User: The target is the flagellar biosynthesis repressor FlbT from Alphaproteobacteria, possibly one domain of it: MHSETQSVAIEPGRTFIINGAVVKIDDNGSSLKLDSTASLLTEDHILTEEQATTPAKRIYLMLLSMHINPGAYRTYYIPFMDRMIEFLRGCEIREVRQGLMTILKCVESGRYSEALEACRALMLFESNILQDGAVAQ

The starting minibinder is: MSSEEKKELKKALRKAVRKAIKKRYEEVKELVKDDEDLVEDLSEAFSKEFEKQLKLLVSLEDEEEEE

The two are predicted to dock like this:
Amino acid sequence: MHSETQSVAIEPGRTFIINGAVVKIDDNGSSLKLDSTASLLTEDHILTEEQATTPAKRIYLMLLSMHINPGAYRTYYIPFMDRMIEFLRGCEIREVRQGLMTILKCVESGRYSEALEACRALMLFESNILQDGAVAQ
Amino acid sequence: MSSEEKKELKKALRKAVRKAIKKRYEEVKELVKDDEDLVEDLSEAFSKEFEKQLKLLVSLEDEEEEE
Repeated sequence: MHSETQSVAIEPGRTFIINGAVVKIDDNGSSLKLDSTASLLTEDHILTEEQATTPAKRIYLMLLSMHINPGAYRTYYIPFMDRMIEFLRGCEIREVRQGLMTILKCVESGRYSEALEACRALMLFESNILQDGAVAQ
Repeated sequence: MSSEEKKELKKALRKAVRKAIKKRYEEVKELVKDDEDLVEDLSEAFSKEFEKQLKLLVSLEDEEEEE
């Protein structure tokens, strides 16, 4: 019956997102215990507006905004769709488009942790495409 | 503003939001129309769950939802 918890080691001053709630650990740092069903995002998976420099990252920012602020869900859904449309217009790569549809399915089901994971995979694929130069156009 | 006027405003706002969201779904559909697998993926997203999300998107109507 103890399988429903997990422990996350945390560093002082770090920011986390747990089940959509933004949590910041003070300078005295410690560990947190989370329900195994709790959604966790660490600081390396949190994107700022200044960092959202590519189509996939802009979508990620919208997803993150909807995930951390239940009321902001009403604010960010239409902008999220607009970022989706912009990427679809600029990219005919099937793998990208498949990733976008997966993200949309997750959002429509309210599964934002999964949407963020799918978007991170899309961001990685996007990065590899740009490195290869084959689809940068 | 009377209770009836507030009810009519909420109804009009919900209709406007639904139209705006539906317009975006139609545009996505047009963009992916030549790929049957992507069209099917979109159809799965555009479902009864879409109607639930629409209710959540209307700021004036925050009633009991199937959350």

Where do they meet?

Model: Two binder helices lie against a mostly helical target surface, where Ile78, Met81, Ile85, Leu88, Met101 and Leu104 offer nonpolar contact amid charged residues and tyrosines. Residues numbered up to 67 here are the binder's, and higher ones are the target's. All structures and outcomes are computed, with no binding measurements behind them.

User: The first candidate changes glutamate 27 to tyrosine, valine 32 to tryptophan and serine 59 to glutamate. Glu27 touches Ile85 and pairs with Arg89, Val32 grazes Leu88 and Arg97, and Ser59 grazes Arg74. What happens?

Model: Predicted affinity falls sharply, and no reliable binding arrangement emerges. Losing a salt bridge while adding two bulky rings may be responsible.

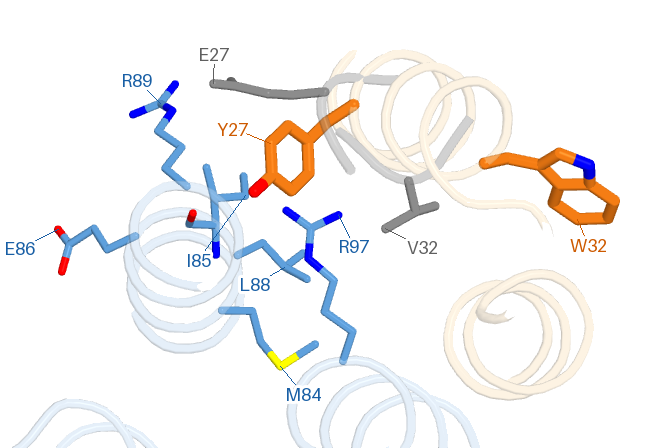
Valine 32 to tryptophan and glutamate 27 to tyrosine, overlaid on the parent's pose near Ile85, Leu88, Arg89 and Arg97, with old side chains gray, new ones orange and target residues blue. In every panel, a dashed line is a polar contact in that particular model; the text counts only contacts that most of the models share.

User: What about leucine 38 to glutamate, leucine 42 to tyrosine and glutamine 53 to phenylalanine? Leu38 rests on Arg97, Gln98 and Met101, Leu42 brushes Met101 and Leu104, and Gln53 hydrogen-bonds to Tyr73 and the Glu108 backbone.

Model: Predicted affinity decreases greatly, again without a dependable pose. A charge beside Met101 could be costly, and phenylalanine cannot make glutamine's hydrogen bonds.

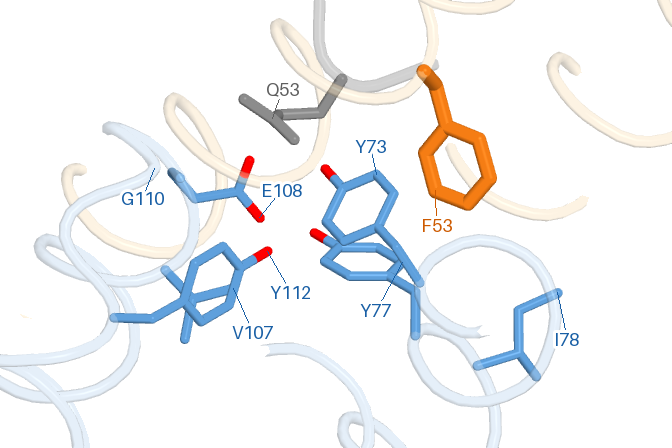
Glutamine 53 to phenylalanine, overlaid on the parent's pose near Tyr73 and Glu108.

User: And tyrosine 25 to phenylalanine with leucine 38 to methionine? Tyr25 touches Met81 and hydrogen-bonds to Tyr77, while Leu38 lies against Arg97, Gln98 and Met101.

Model: Predicted affinity rises greatly, making this the parent. Phe25 gives up the hydrogen bond but touches both Met81 and Leu104, and Met38 extends its contacts to Arg94. Better nonpolar packing is plausible, though neither substitution is isolated.

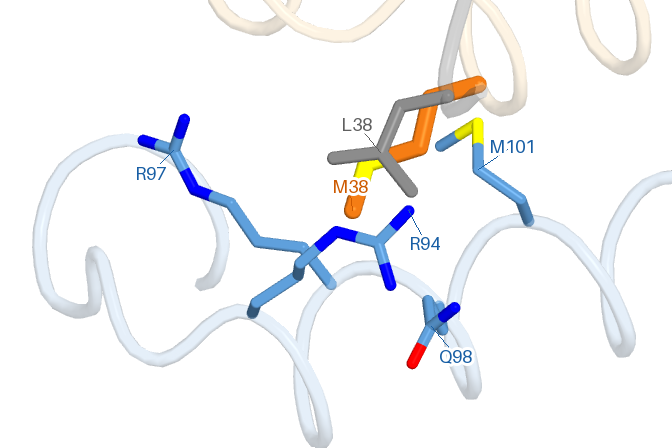
Leucine 38 to methionine, beside Arg94, Arg97, Gln98 and Met101.

User: Next come lysine 22 to arginine, alanine 45 to leucine and leucine 57 to isoleucine. Only Ala45 has a steady contact, with Leu104.

Model: Predicted affinity decreases, so the parent stays. Leu45 adds Lys105 and Glu108, Ile57 meets Tyr73, Arg74 and Tyr77, and Arg22 stays clear. Glu49 loses its hold on Tyr73, but the contacts give no clear explanation.

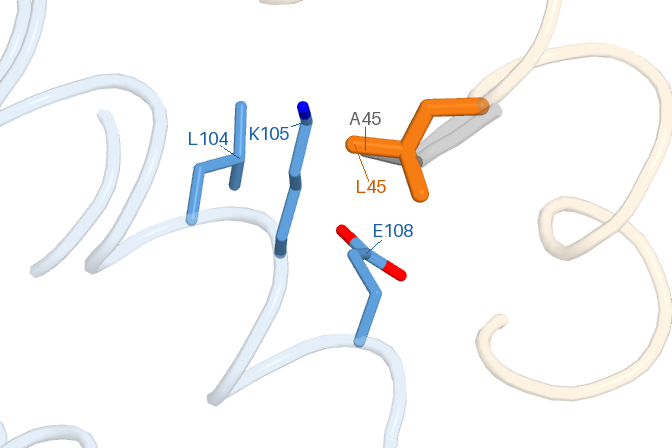
Alanine 45 to leucine, beside Leu104, Lys105 and Glu108.

User: How about aspartate 37 to glutamate, leucine 60 to methionine and glutamate 67 to glutamine? Asp37 pairs with Arg94, and the others have no lasting contact.

Model: Predicted affinity is essentially unchanged, and nothing is kept. Glu37 preserves the salt bridge, suggesting either acid fits, while Met60 and Gln67 remain unengaged.

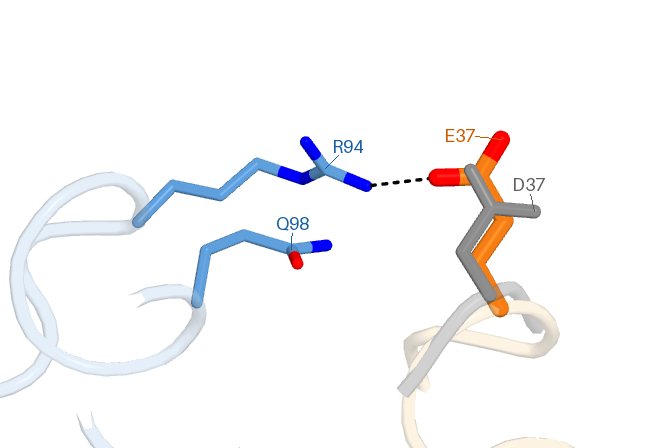
Aspartate 37 to glutamate, with Arg94 and Gln98.

User: Suppose we combine arginine 24 to glutamine, aspartate 37 to glutamate and leucine 57 to isoleucine. Arg24 lies on Met81 and Ile85 and pairs with Asp82, Asp37 pairs with Arg94, and Leu57 is free.

Model: The parent stays, as predicted affinity holds level. Gln24 keeps the packing and hydrogen-bonds to Asp82 and the Ile78 backbone, perhaps offsetting the lost salt bridge. Glu37 still pairs with Arg94, and Ile57 is free.

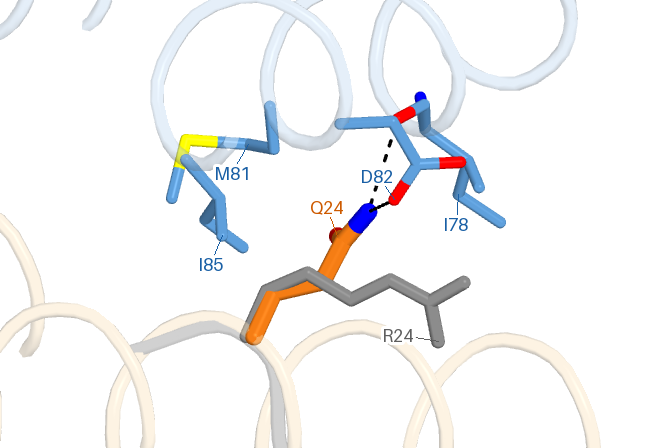
Arginine 24 to glutamine, with Ile78, Met81, Asp82 and Ile85.

User: What of alanine 45 to leucine, serine 47 to glutamate and glutamate 67 to glutamine? Of these, only Ala45 touches the target, at Leu104.

Model: Predicted affinity increases, and this becomes the parent. Leu45 spans Leu104, Lys105 and Glu108, while the other two make no steady contact. Elsewhere, Glu49 loses its like-charge approach to Glu108. Both shifts could help, but Leu45 also appeared in a losing candidate, so context seems to matter.

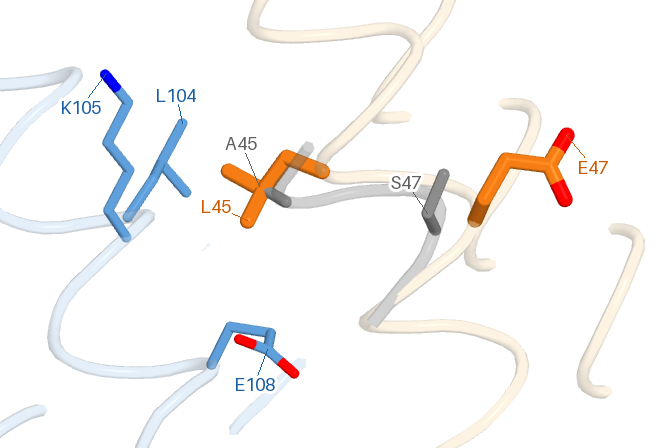
Alanine 45 to leucine and serine 47 to glutamate, with Leu104, Lys105 and Glu108.

User: Now take glutamate 8 to alanine, alanine 20 to lysine and leucine 54 to alanine. Ala20 grazes Ile78, and the others have no steady partner.

Model: Predicted affinity rises, giving a new parent. Lys20 still only grazes Ile78, neither alanine engages, and Leu57 gains contact with Arg74. These contacts hardly explain the gain, which may be indirect.

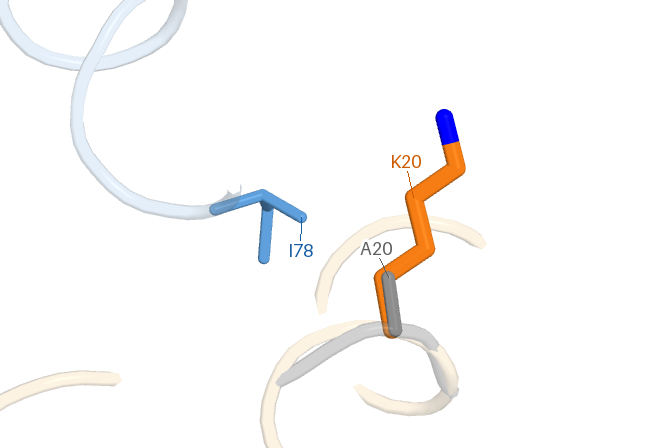
Alanine 20 to lysine, near Ile78.

User: What follows from lysine 22 to arginine, aspartate 37 to glutamate and leucine 57 to isoleucine? Lys22 is free, Asp37 now just brushes Arg94, and Leu57 touches Arg74.

Model: Little changes in predicted affinity, and the parent remains. Glu37 bridges to Arg94, Ile57 loosens from Arg74, and Arg22 is free. These small effects may cancel.

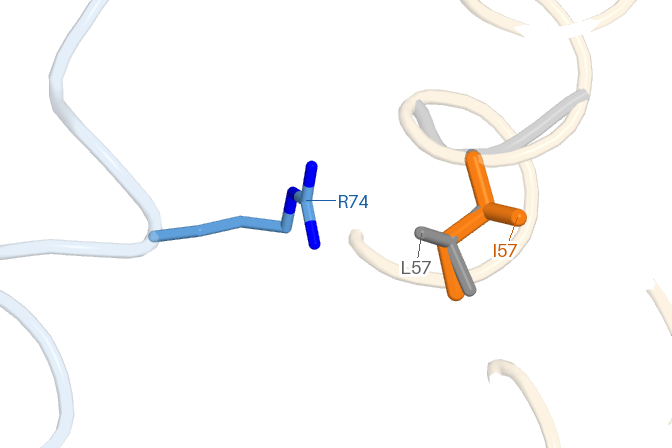
Leucine 57 to isoleucine, near Arg74.

User: And arginine 14 to isoleucine, arginine 24 to glutamine and aspartate 37 to glutamate? Arg14 is free, Arg24 covers Ile78, Met81 and Ile85 while pairing with Asp82, and Asp37 brushes Arg94.

Model: Predicted affinity falls, so these are dropped. Gln24 and Glu37 bond as they did earlier, and Ile14 is free, but Lys48 loses Glu108 and Lys52 loses Tyr73 and Val107. Since Gln24 and Glu37 were tolerated before, Ile14 or the changed parent may matter.

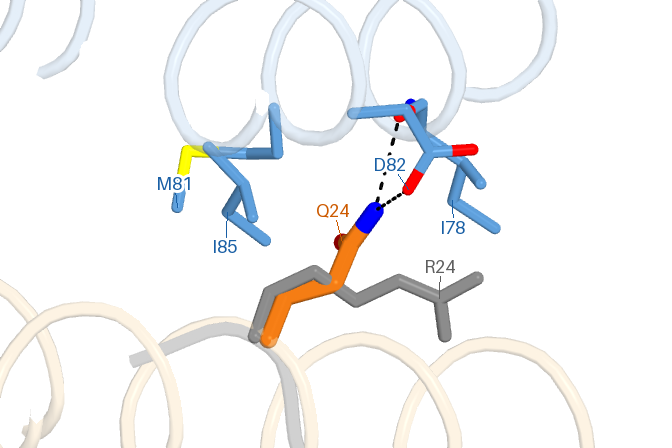
Arginine 24 to glutamine, among Ile78, Met81, Asp82 and Ile85.

User: Consider phenylalanine 25 to serine, leucine 42 to phenylalanine and leucine 57 to tyrosine. The old residues touch Met81, Met101 and Arg74, respectively.

Model: A large fall in predicted affinity leaves the parent in place. Ser25 scarcely reaches Met81, Phe42 adds Leu104, Tyr57 keeps Arg74, and Asp41 loses its Lys105 salt bridge. Removing the ring at 25 probably leaves a gap, though crowding at 42 could contribute.

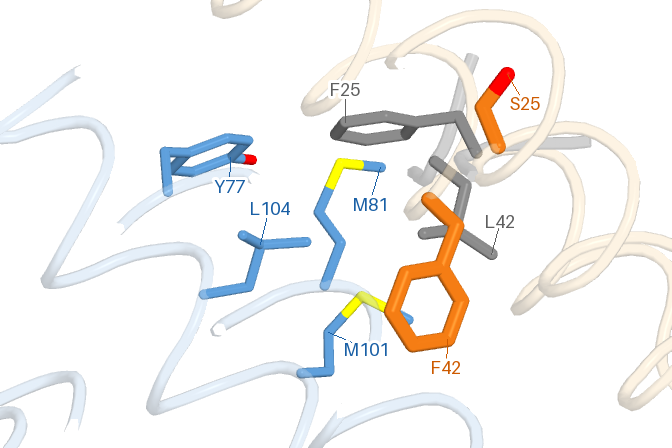
Leucine 42 to phenylalanine and phenylalanine 25 to serine, with Tyr77, Met81, Met101 and Leu104.

User: What about glutamate 27 to tyrosine, leucine 45 to aspartate and glutamine 53 to tyrosine? Glu27 touches Ile85 and pairs with Arg89, Leu45 covers Leu104, Lys105 and Glu108, and Gln53 touches Tyr73.

Model: Predicted affinity decreases steeply, and the candidate is discarded. Tyr27 hydrogen-bonds to Arg89 and Tyr53 spreads over Tyr73, Arg74 and Tyr77, but Asp45 has no steady contact. An acid likely suits neither greasy Leu104 nor acidic Glu108, although the tyrosines may share the blame.

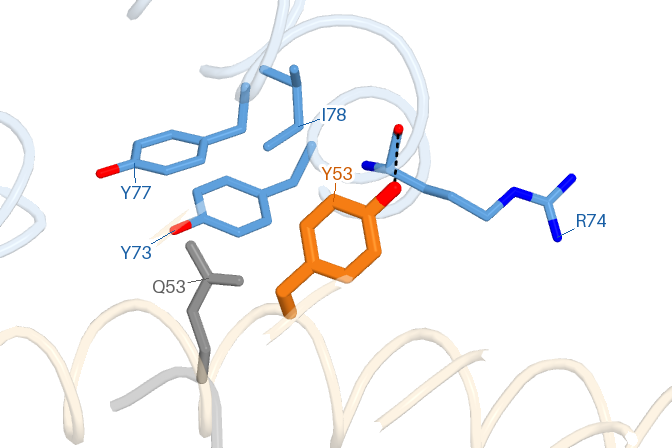
Glutamine 53 to tyrosine, with Tyr73, Arg74, Tyr77 and Ile78.

User: Then there are arginine 24 to glycine, leucine 31 to valine and aspartate 35 to glutamate. Arg24 covers Ile78, Met81 and Ile85 and pairs with Asp82. Leu31 touches Leu88 and Arg89, its backbone bonding to Arg97, and Asp35 pairs with Arg94.

Model: The parent stands, because predicted affinity falls a long way. Val31 and Glu35 retain their contacts, whereas Gly24 loses Asp82 and most of the packing. Glycine, which also destabilizes helices, is the likeliest cause.

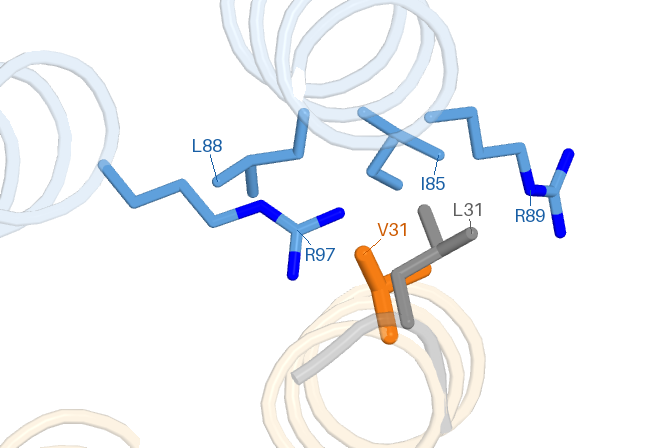
Leucine 31 to valine, with Ile85, Leu88, Arg89 and Arg97.

User: How do phenylalanine 25 to tyrosine, valine 28 to methionine and leucine 31 to isoleucine fare? Phe25 touches Met81, Val28 touches Ile85 and Leu88, and Leu31 contacts Leu88, Arg89 and Arg97.

Model: Predicted affinity stays about the same, as does the parent. Tyr25 regains the Tyr77 hydrogen bond, Met28 adds Met81 and Leu104, and Ile31 loses the backbone bond to Arg97. This patch seems to tolerate conservative exchanges.

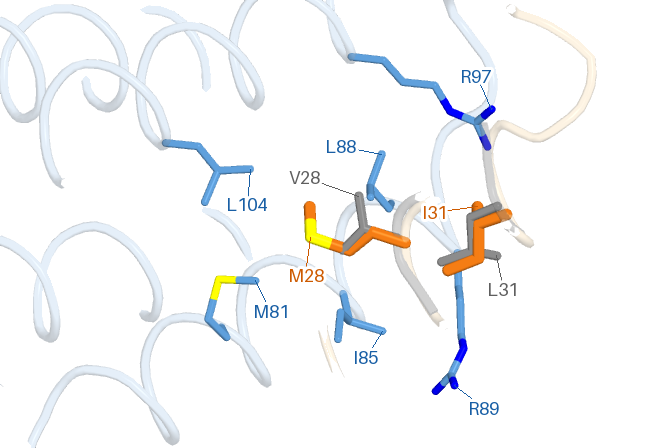
Valine 28 to methionine and leucine 31 to isoleucine, with Met81, Ile85, Leu88 and Leu104.

User: And isoleucine 21 to valine with glutamate 26 to lysine? Ile21 skims Ile78, and Glu26 has no steady contact.

Model: Predicted affinity decreases, and neither is retained. Val21 skims Tyr77 and Ile78, and Lys26 is free. Glu49 moves close to Glu108 and Gln53 leaves Tyr73, hinting at an indirect cost.

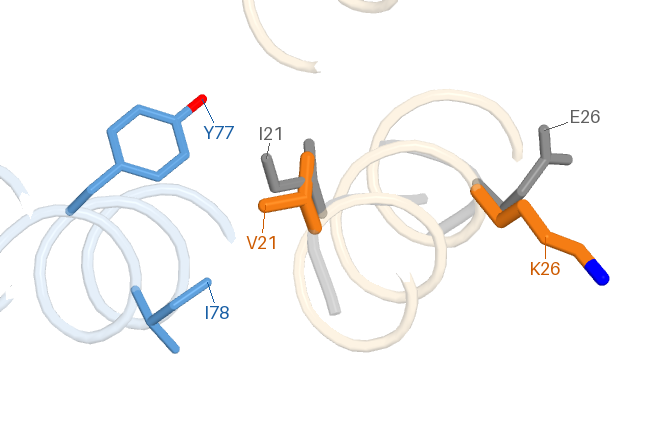
Isoleucine 21 to valine and glutamate 26 to lysine, with Tyr77 and Ile78.

User: What about aspartate 41 to alanine, leucine 45 to isoleucine and leucine 57 to methionine? Asp41 pairs with Lys105, Leu45 covers Leu104, Lys105 and Glu108, and Leu57 touches Arg74.

Model: Predicted affinity falls, leaving the parent unchanged. Ile45 and Met57 keep the same partners, but Ala41 has none, pointing to the missing salt bridge as a likely cost.

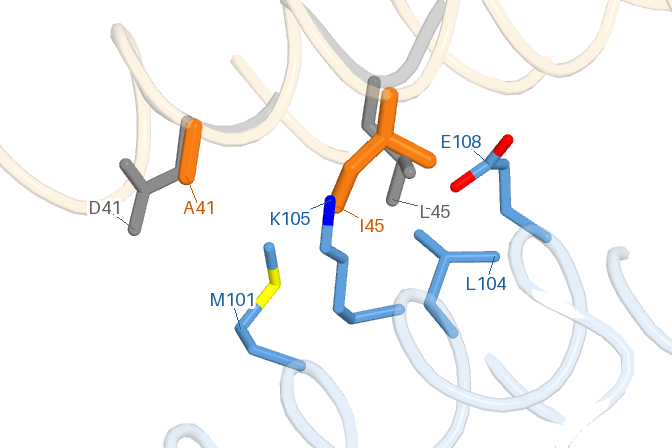
Leucine 45 to isoleucine and aspartate 41 to alanine, with Met101, Leu104, Lys105 and Glu108.

User: Which design is best overall?

Model: The eighth candidate, carrying Ala8, Lys20, Phe25, Met38, Leu45, Glu47, Ala54 and Gln67, has a confidently modelled interface and far higher predicted affinity than the start: MSSEEKKALKKALRKAVRKKIKKRFEEVKELVKDDEDMVEDLSELFEKEFEKQAKLLVSLEDEEEEQ

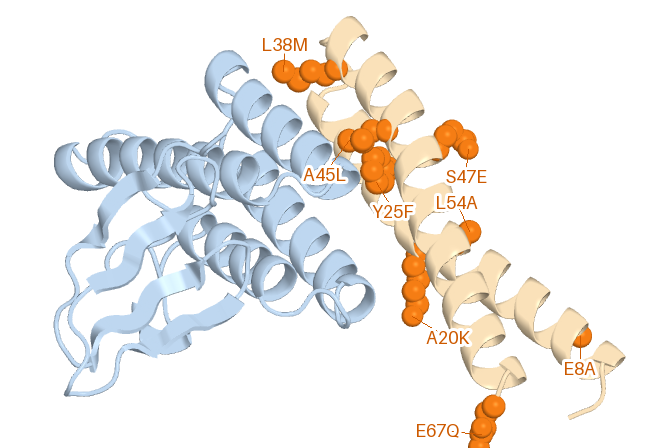
The final complex, with the target pale blue, the binder pale orange and side chains that differ from the start as orange spheres.

User: What does this target want from a binder?

Model: The predictions favor a nonpolar center: an aromatic ring at 25 against Met81, aliphatic side chains at 28 and 31 against Ile85 and Leu88, methionine at 38 and leucine at 42 against Met101, and leucine at 45 over Leu104.

Around it, they favor a long polar side chain at 24 reaching Asp82, and acids at 27, 35 and 41 facing Arg89, Arg94 and Lys105. Glu49, Lys52, Gln53 and Leu56 gather around Tyr73.

They disfavor very small residues at 24 or 25, acids at 38 or 45, alanine at 41, and added rings at 27, 32, 42 or 53. Each was tried only alongside other substitutions, so these warnings are inferences.